Interviewer: What is the target?

Designer: A putative pterin-4-alpha-carbinolamine dehydratase from Pseudomonadota, possibly just one domain of it. The binder is a nanobody. All structures and outcomes here are expectations from a prediction model, and real binding may differ.

Interviewer: Here are the sequences, each numbered straight along the chain, without antibody numbering.

Target: MDLILKTCEPCKGDISPLTRAEAQNYINKTPMWTLSEGSNRIRREFKFVDYISALKFVNHVGNLSEAEGHHPEITFGWGYVNIEIFTHKINGLHENDFILASKINKVYS

Starting nanobody: DVQLQASGGGSVQAGGSLRLSCVASQNIDPFSVVGWYRQVPGSQRERVALIFLNVASYAGSVEGRFTISRDNAKNSIYLQMNNLKPEDSAVYYCRALFFGSYWGQGTQVTVSS

Here is the predicted structure of the unmutated complex.
Amino acid sequence: MDLILKTCEPCKGDISPLTRAEAQNYINKTPMWTLSEGSNRIRREFKFVDYISALKFVNHVGNLSEAEGHHPEITFGWGYVNIEIFTHKINGLHENDFILASKINKVYS
Amino acid sequence: DVQLQASGGGSVQAGGSLRLSCVASQNIDPFSVVGWYRQVPGSQRERVALIFLNVASYAGSVEGRFTISRDNAKNSIYLQMNNLKPEDSAVYYCRALFFGSYWGQGTQVTVSS
């Protein structure tokens, strides 16, 4: 099933994070996102022409993240937004991270 | 403040259908995330379905059975619930999120076996 058609589910805290192989399969479904060196975070940089367009994007991502109940780390400035996603309860990656990433890509496009 | 009014709940036998409606007091921004949530006593509210940028998404437990829709001209959000199961019994809430969270009053759905 396409990730964008799913909602983030509450994560059970006693499950293991996705393995490197599992995460690699998921990352192929979320263009332009990259795995961290430890395969425990996903990241993407988004480019904009100015500060106000970056700020608008941040706010739309914020609305989406709050609705999904899954929250990224966001850093932004003039012309850019950096987003990092992981699942705090398991200190690693979960399907939810990729579901959110796929929807964030939709905000950008 | 946006006020949301949910309706359409009721009692139905398993396998039956219900359609929930949620009317907003004013226009809902196109970048709002709108959706339906449900809660059984003693549990947290769970996400059932969302619409964001004209893309509908569903919890796995309702996928293929429920359809969320939005009619911007009527400031309305709908949930068509087909093939209802007893585990779908809950209070259902609509939500609109845009720089703040606005919740409708709940509407009870009861599915008997």
């Amino acid at each position: 099933m396409d990730l964008i058609l799913k909602t983030c589910e509450p994560c059970k805290g006693d499950i293991s994070p996705l393995t490197r192989a599992e995460a690699q399969n998921y990352i192929n479904k979320t263009p332009m996102w990259t795995l961290s060196e430890g395969s425990n975070r996903i990241r993407r940089e988004f480019k904009f022409v100015d500060y106000i367009s970056a700020l608008k994007f941040v706010n739309h991502v914020g609305n989406l993240s709050e609705a999904e109940g899954h929250h990224p780390e966001i850093t932004f400035g003039w012309g850019y937004v950096n987003i990092e996603i992981f699942t705090h309860k398991i200190n690693g990656l979960h399907e939810n991270d990729f579901i959110l990433a796929s929807k964030i890509n939709k905000v950008y496009s | 403040d946006v006020q949301l009014q949910a309706s359409g709940g009721g009692s139905v036998q398993a396998g039956g259908s219900l359609r929930l409606s949620c009317v907003a007091s004013q226009n809902i921004d196109p970048f709002s995330v709108v959706g339906w949530y449900r809660q059984v006593p003693g549990s947290q509210r769970e996400r059932v379905a969302l619409i964001f940028l004209n893309v509908a998404s569903y919890a796995g437990s309702v996928e293929g059975r429920f359809t969320i829709s939005r009619d911007n001209a009527k400031n309305s959000i709908y949930l068509q619930m087909n093939n209802l199961k007893p585990e779908d019994s809950a209070v259902y809430y609509c939500r609109a999120l845009f720089f703040g969270s606005y919740w409708g009053q709940g509407t009870q759905v009861t599915v008997s076996s």

Where is the site?

Designer: It spans the target's N-terminal stretch around I4 to E9, a helix from N59 to E68, and helical residues K103, K106 and V107. The nanobody's CDR2 lies against the first and last regions, while CDR1 and CDR3 meet the middle one. Each mutant is built on the running best and compared with it.

Interviewer: For binding, is V55L an upgrade or a downgrade?

Designer: A predicted downgrade. In CDR2, V55 rests against the target's I4. With leucine, the model cannot place the nanobody reliably, so the longer side chain may not fit there. Valine stays.

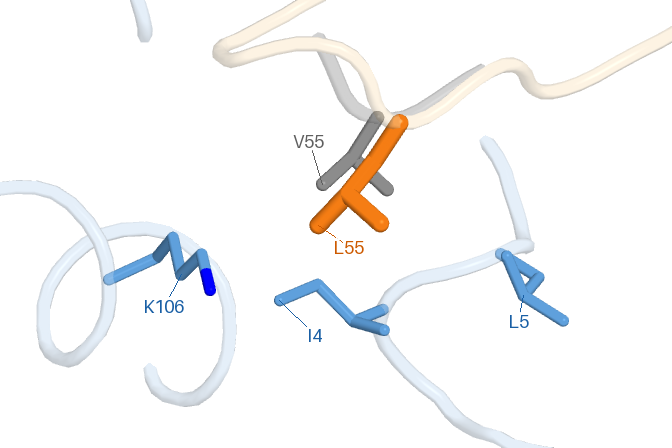
V55L beside target I4, L5 and K106, with the old side chain gray, the new one orange and target residues blue. In every panel, a dashed line is a polar contact in that particular model; the text counts only contacts that most of the models share.

Interviewer: Choose a label for L97I: beneficial, detrimental or neutral.

Designer: Strongly beneficial in the prediction. Both side chains at this CDR3 position lie against target N63, E66 and A67, but the surroundings change. The binder's V33 now reaches N63, its L50 reaches A67, and its R95 forms a salt bridge with E66. Isoleucine branches closer to the backbone, which may seat the nanobody more snugly on the helix. This mutant becomes the running best.

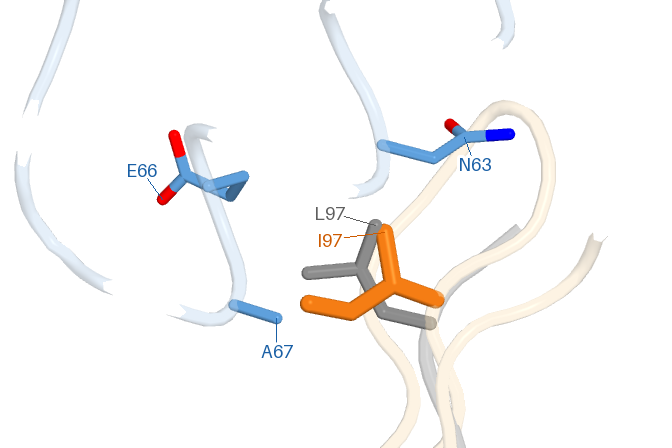
L97I with target N63, E66 and A67.

Interviewer: After L50F, how well does the nanobody bind?

Designer: Probably far less well. L50, in CDR2, nestles among target T7, A67 and E68, where the N-terminal stretch meets the helix. Phenylalanine leaves no dependable binding arrangement, perhaps because a rigid ring cannot follow leucine's shape. Leucine stays.

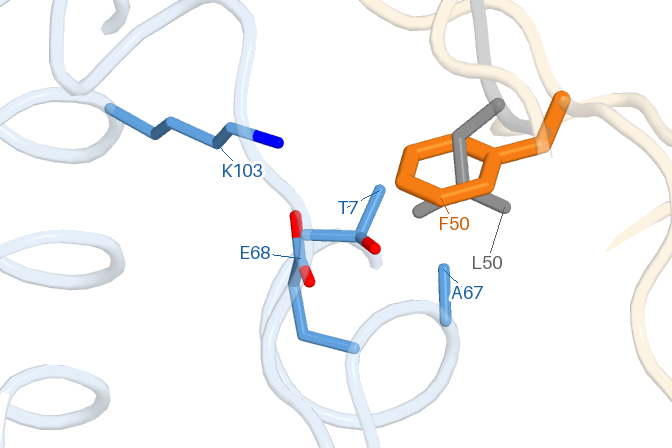
L50F with target T7, A67, E68 and K103.

Interviewer: Does L53I compromise binding?

Designer: Yes, severely, according to the model. Like leucine, isoleucine at this CDR2 position touches target K106 and V107, and the binder's F52 gains contact with K103 and K106. But binder Y37 loses its hydrogen bond to the target's A67 backbone, and L50 leaves T7 and E68. Branching near the backbone may shift the loop. Leucine is kept.

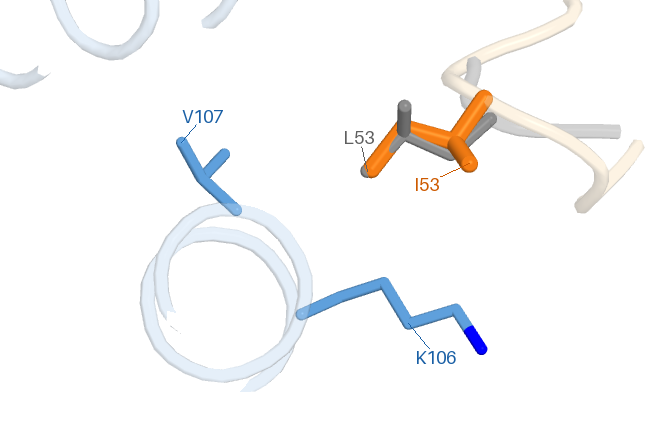
L53I with target K106 and V107.

Interviewer: Does F52W raise, lower or preserve binding?

Designer: It lowers predicted binding sharply. F52, in CDR2, covers the target's hydrophobic L64 and V107. Tryptophan keeps L64 but trades V107 for K103 and K106. Backbone hydrogen bonds also vanish, from binder Y58 and A59 to target T7 and from binder G60 to target E9. The larger ring seems to push that segment out of position, so it is dropped.

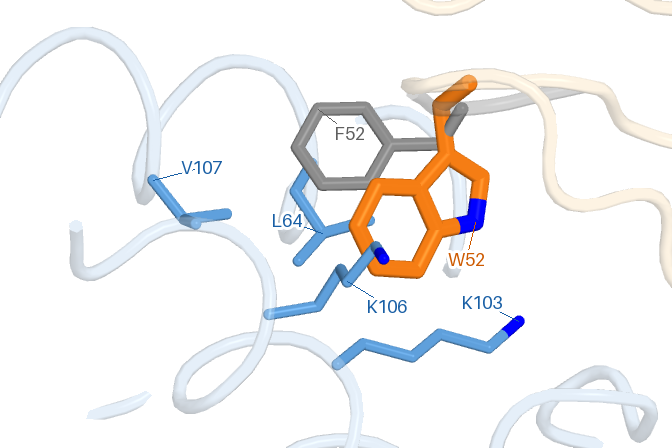
F52W with target L64, K103, K106 and V107.

Interviewer: Is F52I an upgrade or a downgrade?

Designer: A large predicted downgrade, with no trustworthy placement of the nanobody. Isoleucine is hydrophobic too, but smaller and not flat. Taken with tryptophan, this suggests that target L64 and V107 call for phenylalanine's particular size and shape. F52 stays.

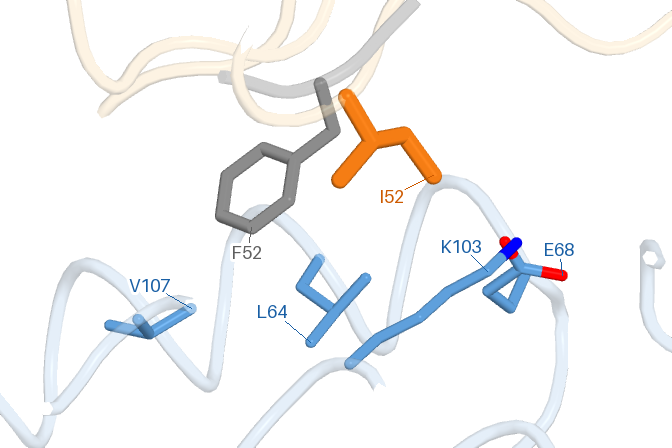
F52I with target L64, E68, K103 and V107.

Interviewer: Which label fits S57T?

Designer: Highly detrimental, as modelled. S57, in CDR2, sits against target L5 and K6 and hydrogen-bonds to K103. Threonine touches L5 and T7 and loses that bond despite having a hydroxyl. Binder Y37 and R47 also lose their bonds to the backbone of target A67 and E68, respectively. The extra methyl probably crowds a tight spot. Serine remains.

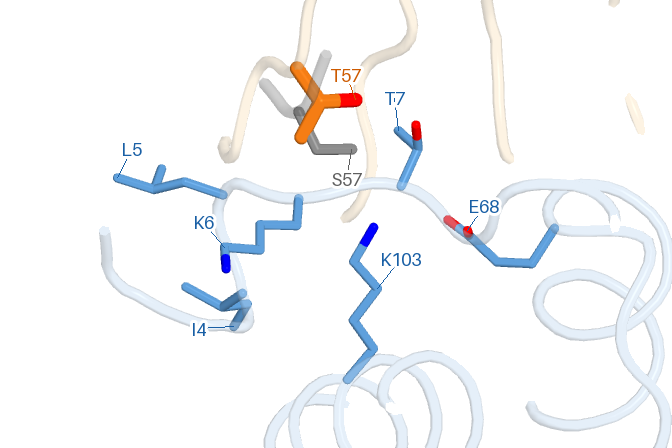
S57T with target I4, L5, K6, T7, E68 and K103.

Interviewer: How well does the L50R mutant bind?

Designer: Probably much less well. Arginine loses leucine's contact with target T7, although it forms a salt bridge with E68 and a hydrogen bond to the A67 backbone. Binder R47 also pairs with target E9, but loses its bond to the C8 backbone, while Y37 loses its bond to A67. The new charge pairs apparently cannot make up for the disturbed fit, and leucine stays.

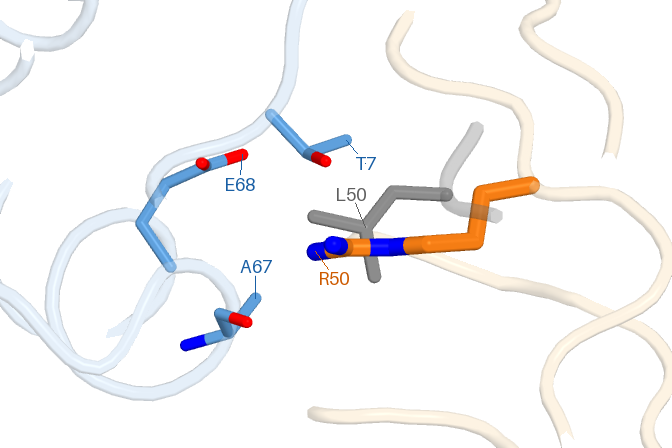
L50R with target T7, A67 and E68.

Interviewer: Tell me if L50N compromises binding.

Designer: Yes, badly in the prediction, and the model settles on no clear complex. Asparagine is close to leucine in size but polar. Burying its amide among target T7, A67 and E68 may cost more than it returns. It is not carried forward.

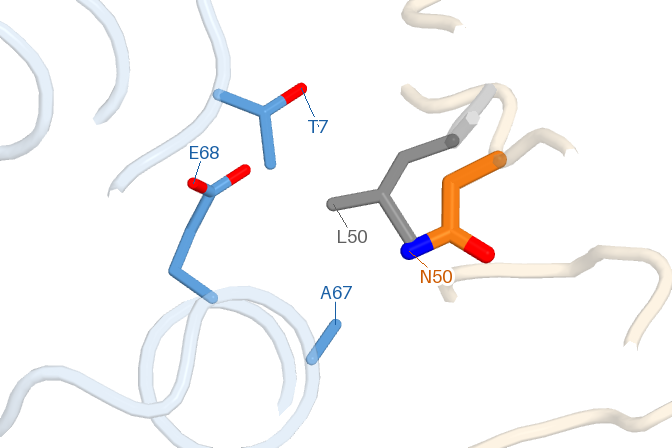
L50N with target T7, A67 and E68.

Interviewer: Does F99I raise, lower or preserve binding?

Designer: It is expected to lower it greatly. F99, in CDR3, leans on target N59, and its backbone hydrogen-bonds to N63. Isoleucine keeps the backbone bond but no longer reaches N59, which suggests that the ring's coverage matters. Phenylalanine stays.

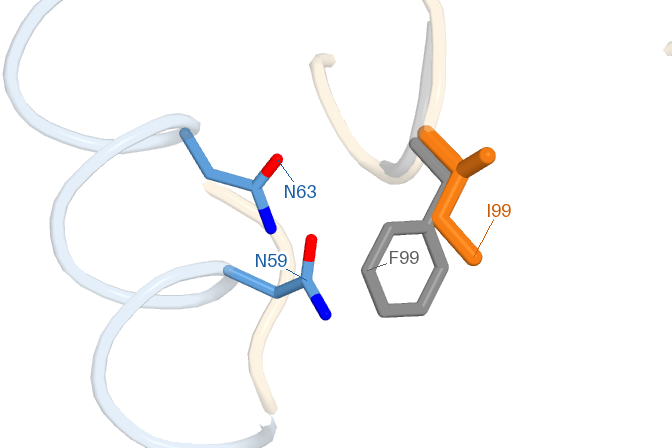
F99I with target N59 and N63.

Interviewer: Upgrade or downgrade for L50Y?

Designer: A major predicted downgrade, with the nanobody's position left uncertain. Tyrosine offers a hydroxyl near target E68, yet is even bulkier than phenylalanine. All these replacements fit the idea that the space by T7 and A67 suits a medium-sized, nonpolar side chain. L50 is retained.

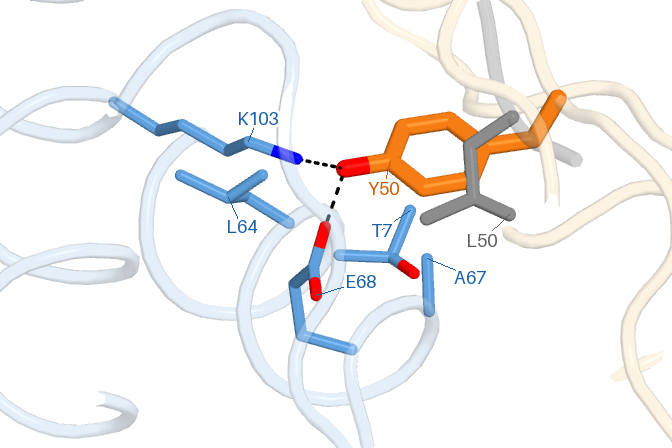
L50Y with target T7, L64, A67, E68 and K103.

Interviewer: How would you label S57A?

Designer: Very detrimental in the model. Alanine still touches target L5 and K6, but has no hydroxyl to bond with K103. Binder Y58 loses its backbone pairing with target L5 and T7, and binder A59 its bond to T7. Serine's hydroxyl may help hold that segment in register, so it stays.

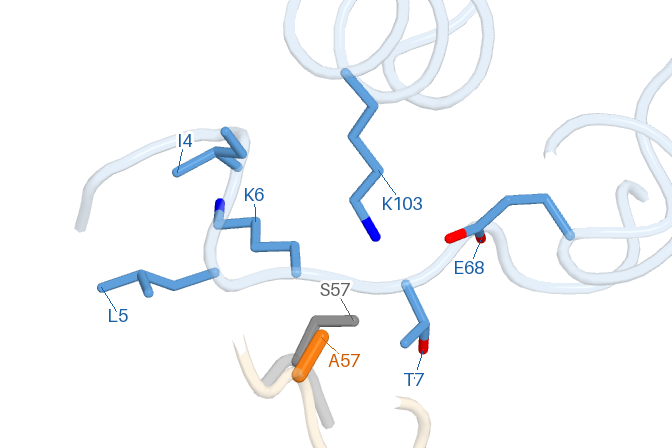
S57A with target I4, L5, K6, T7, E68 and K103.

Interviewer: After S57M, how good is binding?

Designer: Probably far weaker, and no convincing complex emerges. Methionine is long and lacks the hydroxyl that serine offers target K103. With threonine and alanine, it suggests this position needs both small size and hydrogen bonding. S57 stays.

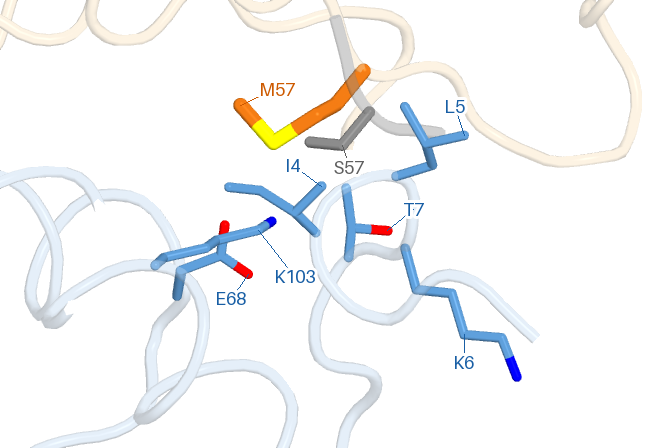
S57M with target I4, L5, K6, T7, E68 and K103.

Interviewer: Does R95K compromise binding?

Designer: Yes, heavily, by prediction. R95, at the base of CDR3, makes a salt bridge with target E66 and a hydrogen bond to its backbone. Lysine keeps the charge, yet the docking becomes unreliable. Arginine's longer reach and broad guanidinium group may be needed to engage side chain and backbone together. Arginine is kept.

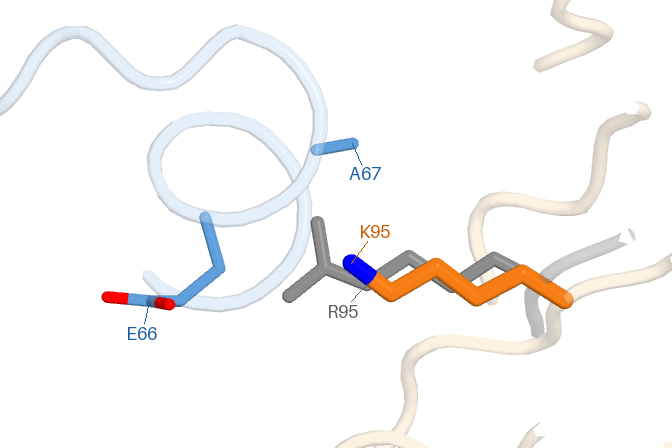
R95K with target E66 and A67.

Interviewer: Does L53V raise, lower or preserve binding?

Designer: It lowers modelled binding a great deal. Valine still touches target K106 and V107, but the neighboring F52 slips off V107 toward I4, K103 and K106. Binder Y58 and A59 lose their backbone bonds to target T7. Valine shares isoleucine's beta branch, which strengthens the suspicion that this shape distorts CDR2. Leucine stays.

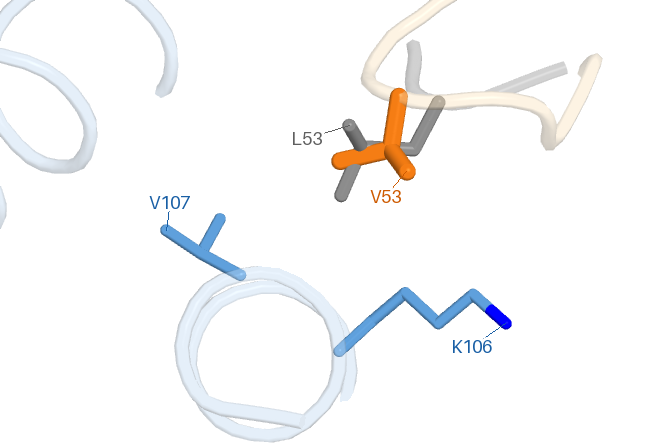
L53V with target K106 and V107.

Interviewer: Is S32D an upgrade or a downgrade?

Designer: A predicted upgrade. S32, in CDR1, has no consistent contact with the target. Aspartate sits against target H60 and N63 and hydrogen-bonds to both, plausibly because its carboxylate reaches farther and accepts bonds well. That appears to outweigh binder F31 leaving H60 and V33 leaving N63. The running best now carries L97I and S32D.

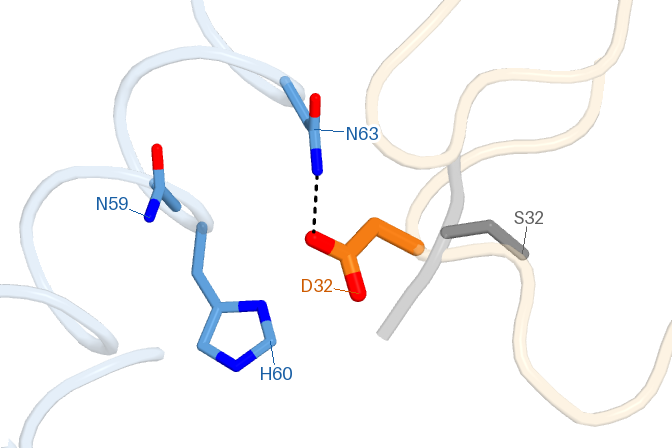
S32D with target N59, H60 and N63.

Interviewer: Beneficial, detrimental or neutral for F98N?

Designer: Beneficial, as computed. F98, in CDR3, only grazes target N63, whereas asparagine hydrogen-bonds to it. An amide can both donate and accept, so it likely suits this polar neighbor better than a little-used ring. F98N joins the running best.

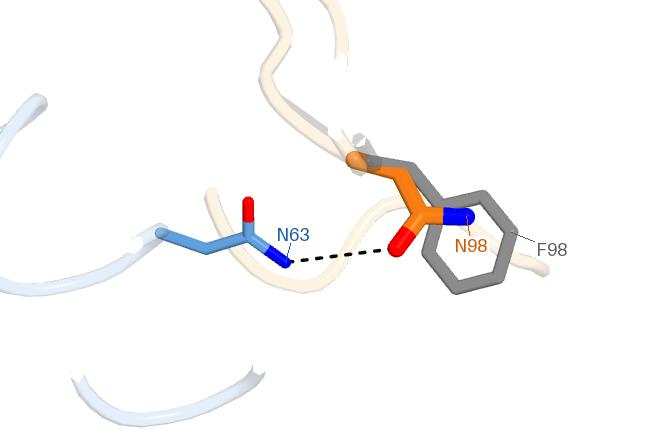
F98N with target N63.

Interviewer: After L53H, how well does it bind?

Designer: Probably about as well as before. Histidine gives up leucine's contacts with target K106 and V107 and rests against H60 instead, perhaps an even trade. It has no beta branch, consistent with the earlier inference, although the running best has changed since those mutants. With no clear gain, leucine stays.

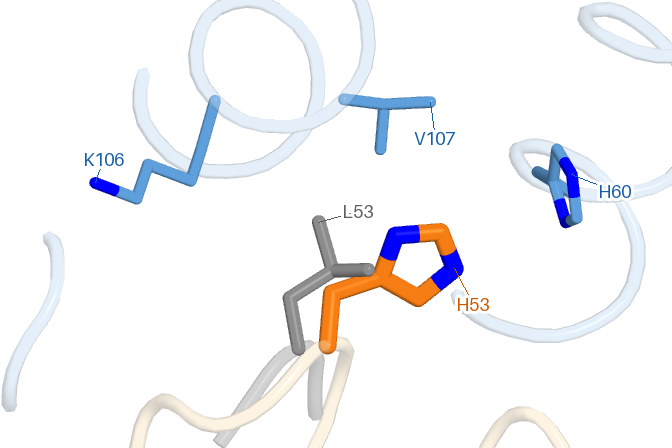
L53H with target H60, K106 and V107.

Interviewer: Does V33T compromise binding?

Designer: Yes, predicted binding is weaker. Both valine and threonine at this CDR1 position touch target A67, so the contacts alone don't explain it. Replacing a methyl with a hydroxyl may be unfavorable beside alanine's nonpolar side chain. Valine stays.

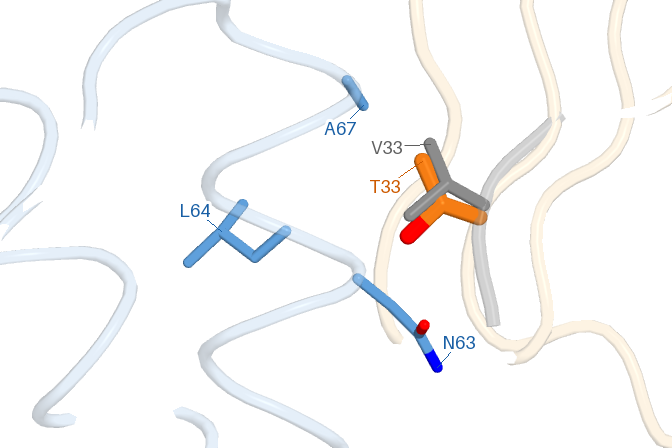
V33T with target N63, L64 and A67.

Interviewer: Which design is best overall?

Designer: The one with L97I, S32D and F98N. It is predicted to bind far better than the start, and its interface is modelled with confidence.

Final nanobody: DVQLQASGGGSVQAGGSLRLSCVASQNIDPFDVVGWYRQVPGSQRERVALIFLNVASYAGSVEGRFTISRDNAKNSIYLQMNNLKPEDSAVYYCRAINFGSYWGQGTQVTVSS

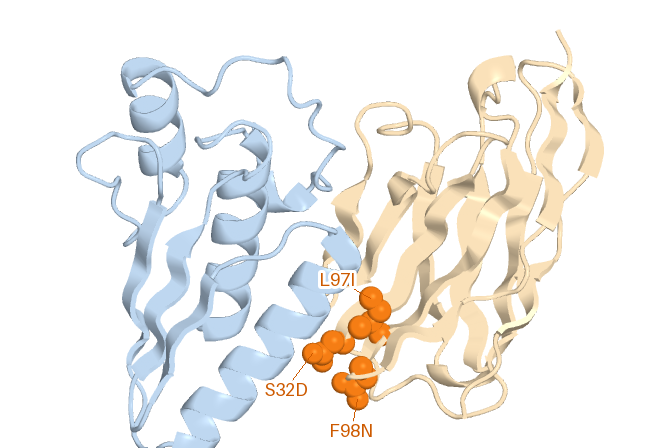
The final complex, with the target pale blue, the binder pale orange and side chains that differ from the start as orange spheres.

Interviewer: What does this target want from a binder?

Designer: Along the target's middle helix, the predictions favor polar partners for polar residues: binder D32 for H60 and N63, N98 for N63, and R95 for E66. Beside them, they favor close nonpolar packing, with binder I97 and V33 on target A67 and the F99 ring on N59.

In CDR2, they favor precise shapes: binder L50 among target T7, A67 and E68, F52 over L64 and V107, V55 against I4, and a small S57 bonded to K103. Position 53 accepts leucine or histidine. They also favor preserving the hydrogen bonds from binder residues 58 to 60 to the target's N-terminal stretch, and from framework Y37 and R47 to the target's backbone.

The predictions argue against rings or polar groups at binder position 50, resizing 52, 55 or 57, beta branching at 53, a hydroxyl at 33, lysine at 95 and losing the ring at 99. Even a conservative substitution can keep its own contacts while breaking hydrogen bonds elsewhere, so each needs judging across the whole interface.